# Shaping a nanobody against a HIT domain protein

The starting design is a nanobody (VHH) that rests its CDR2 and CDR3 loops on a HIT domain-containing protein from an Actinomycetes bacterium. Every structure and binding outcome here comes from computation, not from experiment.

Target sequence: MLAREGEHVAKGDGFVAIRDINPQADVHLLVLPERHVDTFRDVSAFTPDESSRMLAFIADTARQAGLEDYRVIVNAGAGAGQTVFHLHWHILGWTGGDAPGMVGV

Starting nanobody: QVQLVESGGGLVQPGGSLRLSCAASGFTISDAGMGWYRQAPGKQRELVARFLSPESTSYADSVKGRFTISGDNAKNTVYLQMNSLKPEDTAVYYCNAILLWYGGEWSLQQYWGQGTQVTVSS

The predicted pose of the binder on its target:
């Protein structure tokens, strides 16, 4: 059985946002650098400017998705739940109520 | 086009070993999250092992210490070494790949192989 693909939601300044194929919230987006970085452990290779742009892009993506309150999660490594070998941040929003205590990303 | 081809399943006695292979084409396994899932009759498909790199793997509790996932970048193949097999390991085993890039675009992609049967029986 072949899986379905995602689609990009936003792109700019070296970053992209796409939809998760198995959403765990009412809004579930992934933000990732266009250049290949394996895990969060490798962010020390970013310049301060690159790191600042990444954080700004995450926040702007949540805002453009209409989220006022949201959760941002990064999993570093397979044991922590990382499922694809490219650094990505989960943005999770719940439009029908408060966020749950735990999510399975 | 992406393909995942599993092999190495079969019938084995309890305590025995099998090595499953998943040959990938259409992408490079080092750019993906690779994994093995299994599905026994009447049960939901469950994650058995995930491989991101030699240093980043995970296993279901039921197989820890018995199963080992590994990759060979030169052959573009992921393996599942299954030791000390038990009847409860009987299932169809599926290879899985997750990609974030395909066809010149950012696109979250998930692919499955056709599966290989593992039967552990006296």

Numbering is sequential along each chain, with no antibody scheme. In CDR2, L52 nestles among target G77, A78 and Q82 through F85, with S53, S56 and S58 alongside. In CDR3, L100 and W106 cover a patch around target L32 and H86, while L108 and Q110 lean on target I21.

Each design changes the parent sequence, meaning the best nanobody so far.

## 1. What happens with L52Y/L99F?

L52 fills the niche between target A78 and F85, whereas L99 in CDR3 has no lasting contact. The design comes out far behind in the prediction and has no reliable placement. Tyrosine may be too bulky for the niche, though L99F could also contribute.

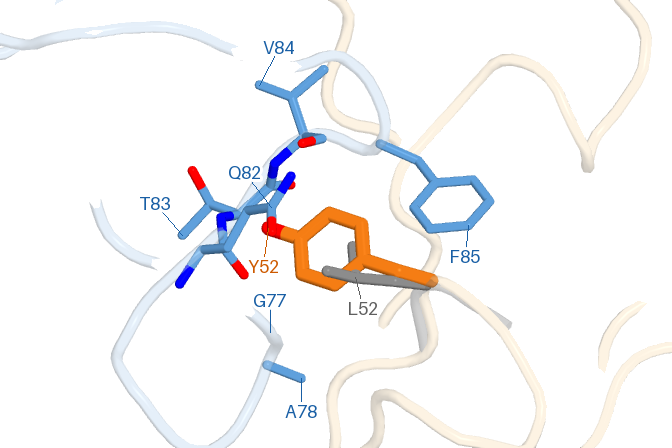
L52Y on the parent's pose, with the old side chain gray, the new one orange, and target G77, A78 and Q82 through F85 blue. Here and below, any dashes link polar atoms that lie close in one sampled model; the description keeps to bonds found in a majority of the models.

## 2. How does S58G/Q110D fare?

S58 rests on target A78, and Q110 on target I21. The pair is predicted to be about neutral, so the parent sequence stays. D110 keeps I21 and hydrogen-bonds to target N22, but G58 only grazes the surface and binder L100 leaves target L32. Gains and losses may cancel.

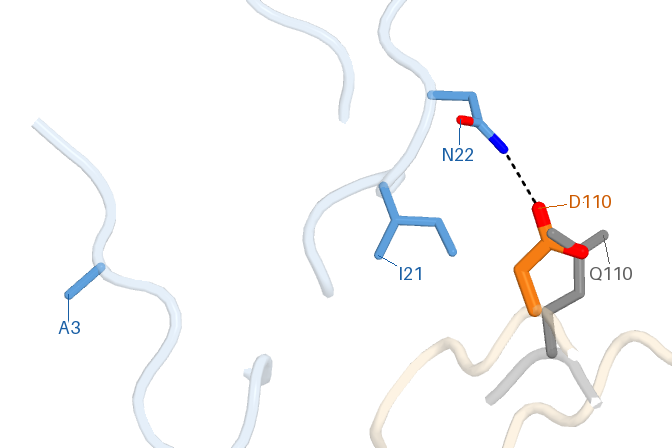
Q110D beside target A3, I21 and N22.

## 3. What does S30G/L52I do?

S30 in CDR1 brushes target F85, which also lines the niche holding L52. These changes are predicted to weaken binding. The nanobody sits differently, with I52 against target H36 and their backbones hydrogen-bonded. Isoleucine branches closer to the backbone than leucine and may fit the original niche less well, but S30G clouds that reading.

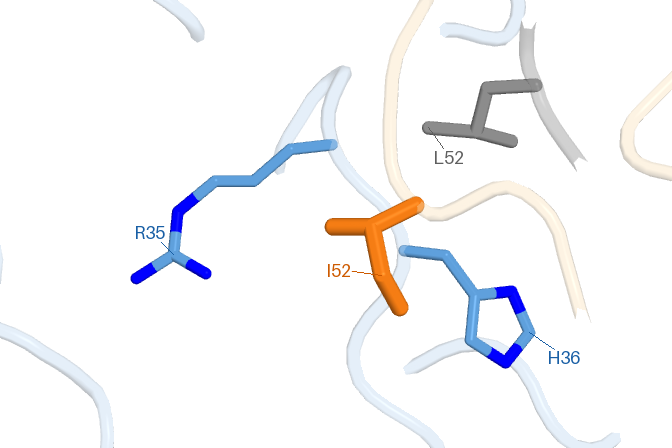
L52I near target R35 and H36, with the parent overlaid on the new pose.

## 4. What follows from R50K/L100R?

R50 in CDR2 skims target A78, Q82 and T83, while L100 lies against target L32, V84 and H86. The combination is predicted to be strongly deleterious, and no dependable complex emerges. Burying arginine's charge in a largely nonpolar patch is a plausible cost, although neither change is tested alone.

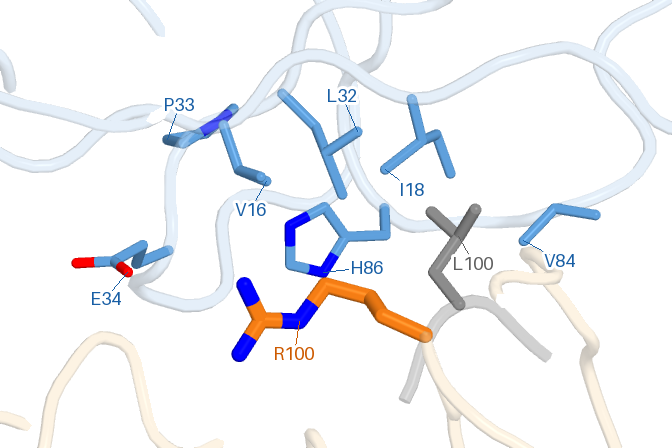
L100R with target residues including L32, V84 and H86.

## 5. What is the effect of S56N?

S56 in CDR2 hydrogen-bonds to the backbone of target A78. The change is predicted to be beneficial, and this design becomes the parent sequence. N56 keeps that bond and adds packing against target G77 and F85, while binder R50 settles onto target T83. The larger amide probably reaches more surface while preserving serine's polar role.

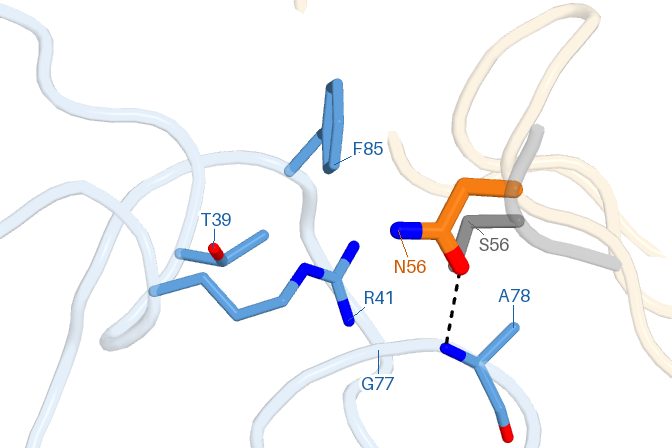
S56N among target T39, R41, G77, A78 and F85.

## 6. How does S53A/L108I compare?

S53 touches target F85, and L108 lies on target D20 and I21. The design is less likely to bind, by the model. A53 still meets F85, but the pose shifts and I108 trades D20 for target I18. The altered branching may nudge CDR3 out of place, though losing the serine hydroxyl could matter too.

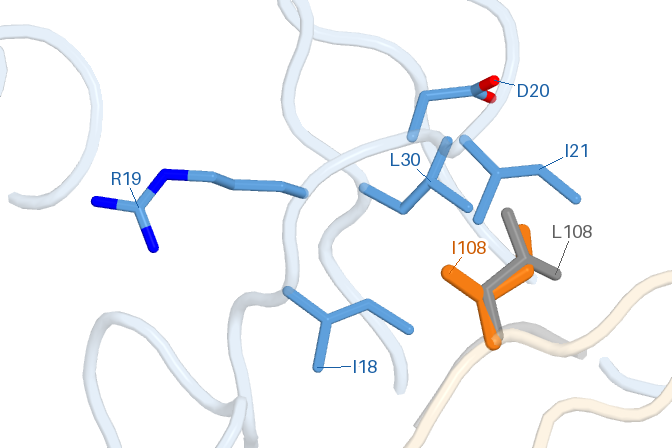
L108I near target I18, R19, D20, I21 and L30.

## 7. What comes of E105Y?

E105 in CDR3 forms a salt bridge with target R4. Replacing it is predicted to be severely damaging, and the model finds no convincing pose. Tyrosine cannot supply the negative charge, which suggests that this pairing helps anchor the loop in the parent sequence.

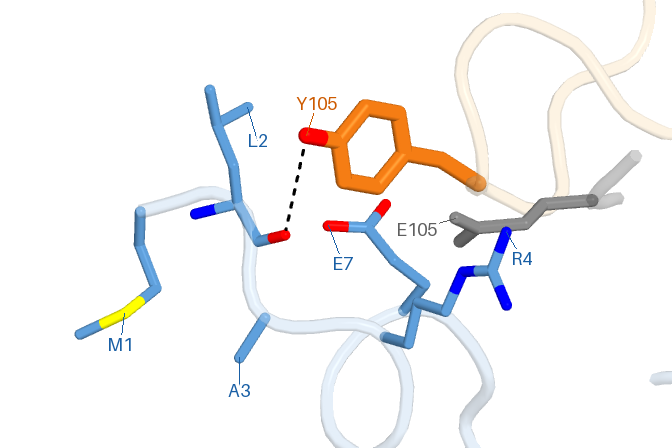
E105Y with target M1 through R4 and E7.

## 8. Where does N56S/E105K land?

N56 contacts target G77, A78 and F85, and E105 pairs with target R4. This design falls far behind in the prediction. In its altered pose, S56 has no stable partner and K105 merely brushes target E5 and G6. Undoing S56N probably costs something, and lysine would be expected to repel R4.

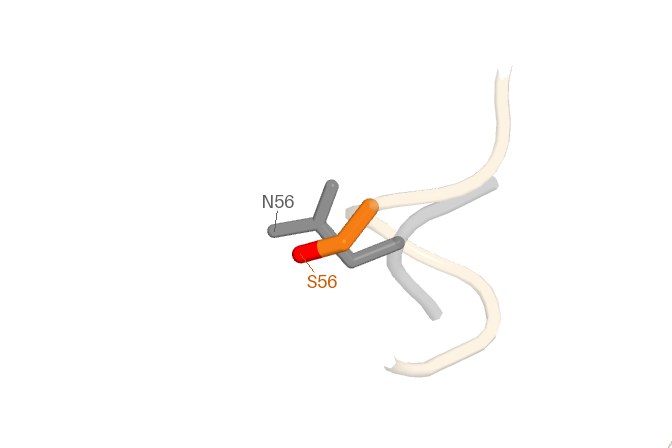
N56S with the parent overlaid on the new pose and no target residue near enough to draw.

## 9. What about L100T/L108I?

In the parent sequence, L100 contacts target V84 and H86, and L108 contacts target D20 and I21. Binding is predicted to weaken sharply. T100 now meets target L32, and I108 meets target I18 and V84. Elsewhere, binder L52, N56 and W106 lose target V84, F85 and L32, respectively. Reshaping these two side chains seems to loosen both loops.

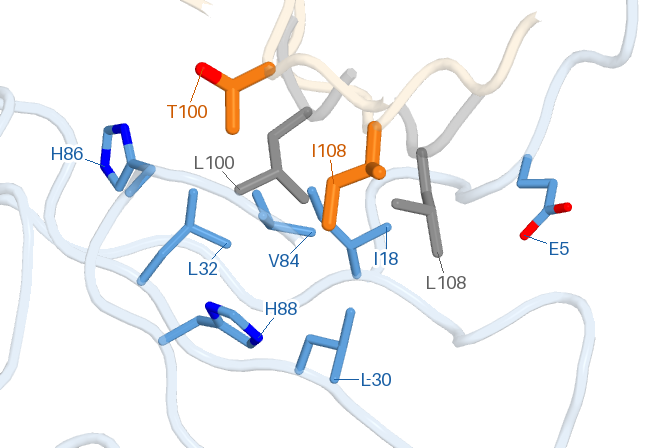
L100T/L108I amid target residues including I18, L32, V84 and H86.

## 10. How does Y102R/G104N turn out?

Neither Y102 nor G104, both in CDR3, touches the target consistently. The design comes out ahead in the prediction and becomes the parent sequence. R102 lightly meets target E34, H36 and H86, and N104 skims target H8 and K11. Binder L108 exchanges target D20 for V84, which binder I98 releases. Attraction between R102 and E34 may help, but such faint contacts do not fully explain the gain.

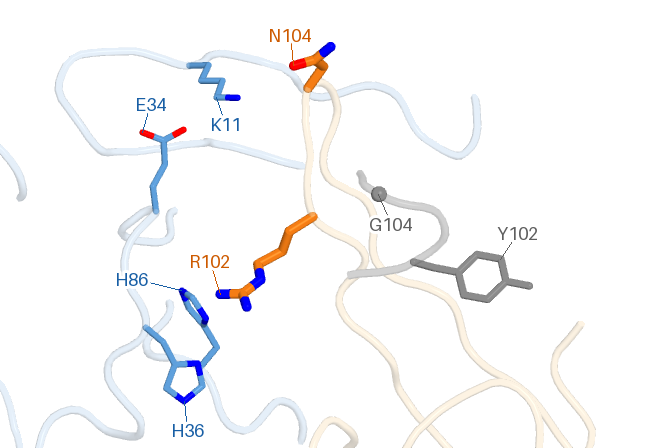
Y102R/G104N near target K11, E34, H36 and H86, with the parent overlaid on the new pose.

## 11. What does L52I do alone?

L52 now sits against target A78, Q82, T83 and F85. The change is predicted to be deleterious. I52 keeps the same partners, but binder N56 loses its packing on target G77 and F85 and gains a hydrogen bond to target R41. Leucine's shape appears to matter partly through how it positions the rest of CDR2.

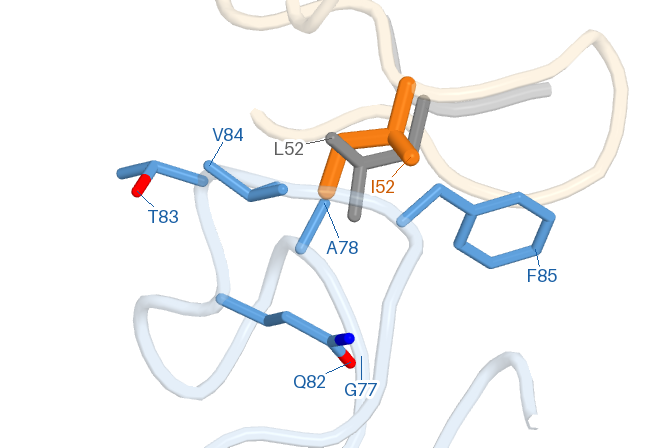
L52I among target G77, A78 and Q82 through F85.

## 12. What happens with L100F/Q109Y?

L100 covers target L32, V84 and H86, while Q109, further along CDR3, grazes target E5 and I21. By the model, this design is much less likely to bind, and its placement is uncertain. Phenylalanine preserves the nonpolar character but may crowd the patch. Tyrosine's share cannot be separated.

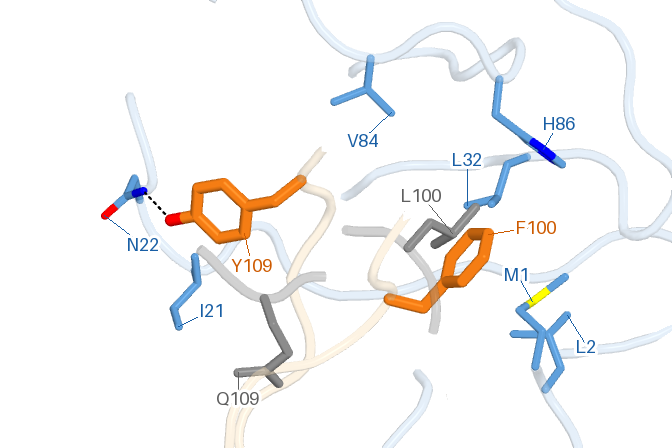
L100F/Q109Y with target residues including I21, L32, V84 and H86.

## 13. How does R50H fare?

R50 rests against target A78 and T83. The change is predicted to be highly damaging. The nanobody adopts another pose, where H50 touches and hydrogen-bonds to target H36. Arginine's reach or charge probably supports the original seating, and a new hydrogen bond need not make up for losing it.

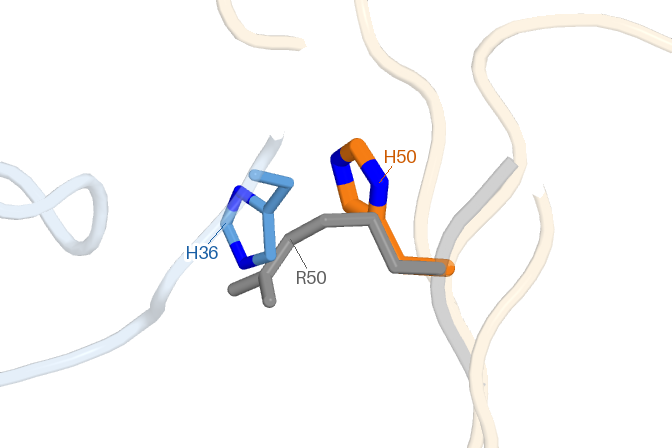
R50H beside target H36, with the parent overlaid on the new pose.

## 14. What follows from S53V/S58A?

S53 contacts target F85, while S58 rests on target A78 and hydrogen-bonds to its backbone. The pair is predicted to weaken binding greatly, leaving no trustworthy pose. Alanine lacks the hydroxyl for that bond, and valine may crowd F85. Either could be responsible.

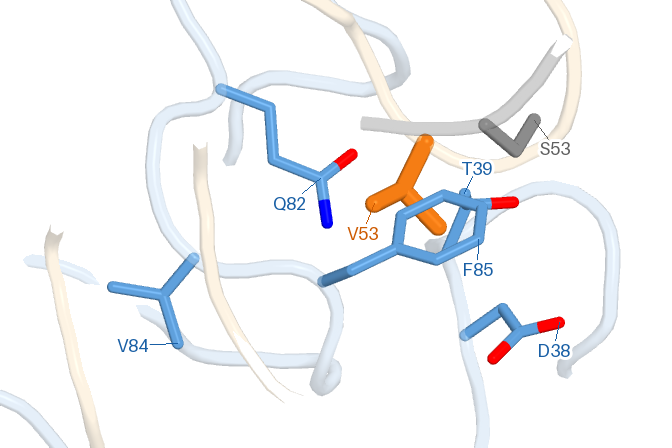
S53V on the parent's pose, near target D38, T39, Q82, V84 and F85.

## 15. Where does S107R/Q110E land?

In CDR3, S107 touches target G6 and Q110 touches target I21. The changes are predicted to be advantageous, and both enter the parent sequence. R107 forms a salt bridge with target E5. E110 keeps I21, forms a salt bridge with target R4, and makes backbone hydrogen bonds with target A3 and R4.

The backbones of binder W106 and L108 also bond to those of target H8 and G6. Binder I98 regains target V84, while N56 loses target F85. Complementary charges plausibly align CDR3 along the target's N-terminal strand, though neither change can be credited alone.

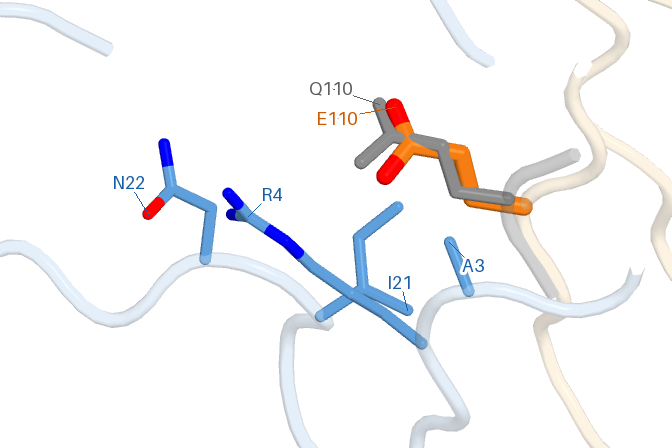
Q110E beside target A3, R4, I21 and N22.

## 16. What comes of L108E/Y111H?

L108 nestles against target I18, I21 and V84 and shares a backbone bond with target G6. Y111, ending CDR3, lies on target M1 and L2. The prediction puts this design far behind, without a settled pose. Glutamate is probably costly among nonpolar neighbors, and histidine offers less packing surface than tyrosine.

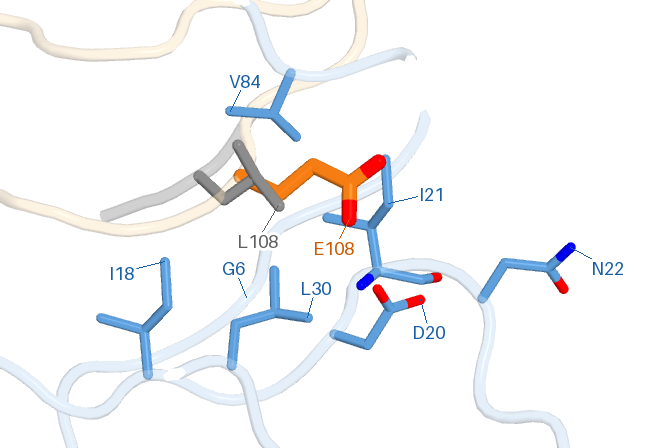
L108E on the parent's pose, with target residues including G6, I18, I21 and V84.

## 17. What is the effect of S30D/Y111G?

S30 has only glancing contact with target F85, while Y111 covers target M1 and L2. Together the changes are predicted to be strongly deleterious, and the model cannot place the nanobody reliably. Glycine removes the ring and loosens the backbone, a likely cost, although the new charge in CDR1 may also matter.

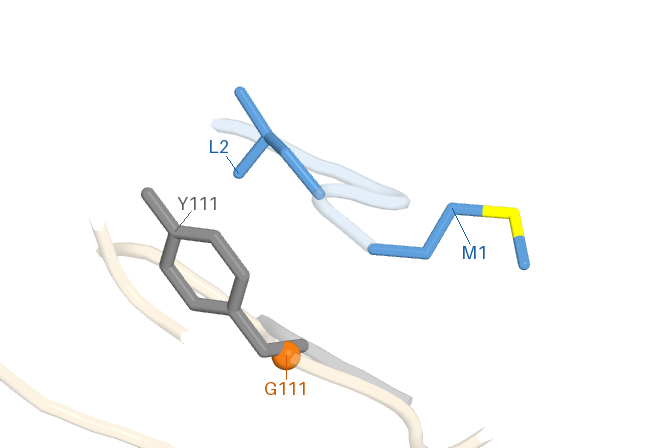
Y111G on the parent's pose, beside target M1 and L2.

## 18. How does L100I/R107N compare?

L100 presses on target L32 and H86, and R107 pairs with target E5. The design is far less likely to bind, by the model, and no clear pose results. Asparagine cannot form the salt bridge, and isoleucine may fit leucine's site poorly.

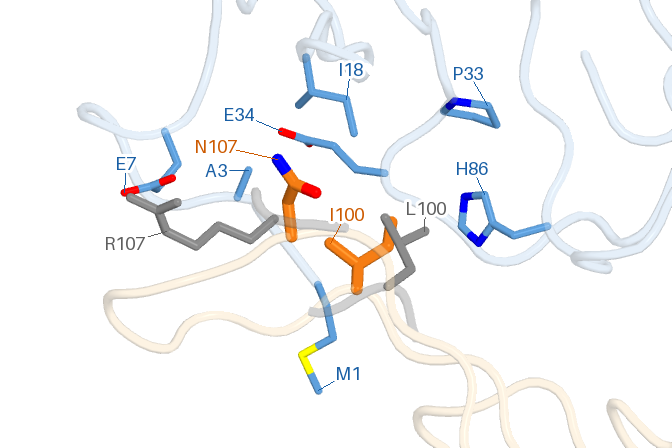
L100I/R107N with target residues including I18, P33, E34 and H86.

## What this target wants from a binder

Design 15 is the best overall, carrying S56N/Y102R/G104N/S107R/Q110E. It comes out far ahead of the start in the prediction, with a confidently modelled interface.

Final nanobody: QVQLVESGGGLVQPGGSLRLSCAASGFTISDAGMGWYRQAPGKQRELVARFLSPENTSYADSVKGRFTISGDNAKNTVYLQMNSLKPEDTAVYYCNAILLWRGNEWRLQEYWGQGTQVTVSS

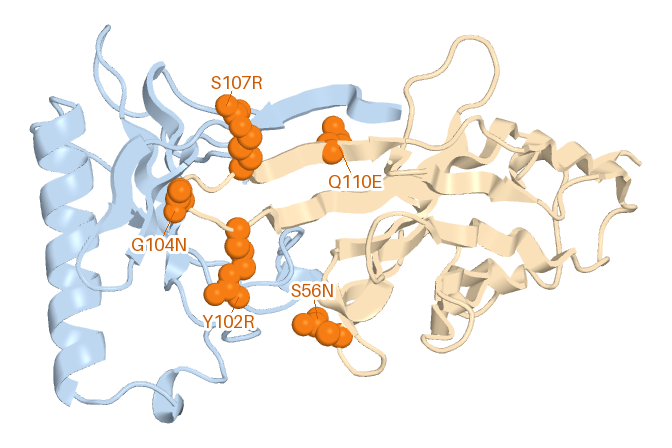
The final complex, with the target pale blue, the binder pale orange, and side chains that differ from the start as orange spheres.

The predictions favor a CDR3 that runs backbone to backbone along the target's N-terminus, through binder W106, L108, E110 and framework W112. Charges should complement this stretch, with R107 facing target E5 and E110 facing target R4. Earlier, binder E105 pairs with R4, and both designs replacing it fall far behind. In the final complex it rests on target H8. At the loop's tip, polar R102 and N104 are favored as a pair.

For packing, the model prefers leucine at binder position 52, against target A78 and F85, at 100, against target L32 and H86, and at 108, against target I18, I21 and V84. Aromatic W106 and Y111 cover further surface, though W106 is never varied. In CDR2, it favors the long R50 beside target T83, with small polar side chains, N56 and S58, bonding to the backbone of target A78.

The predictions argue against putting charges, aromatic rings or even isoleucine at the leucine sites, removing a salt-bridge partner, or shrinking Y111. Much of that evidence comes from paired changes, so the firmest cautions are those isolated here: L52I, R50H and E105Y.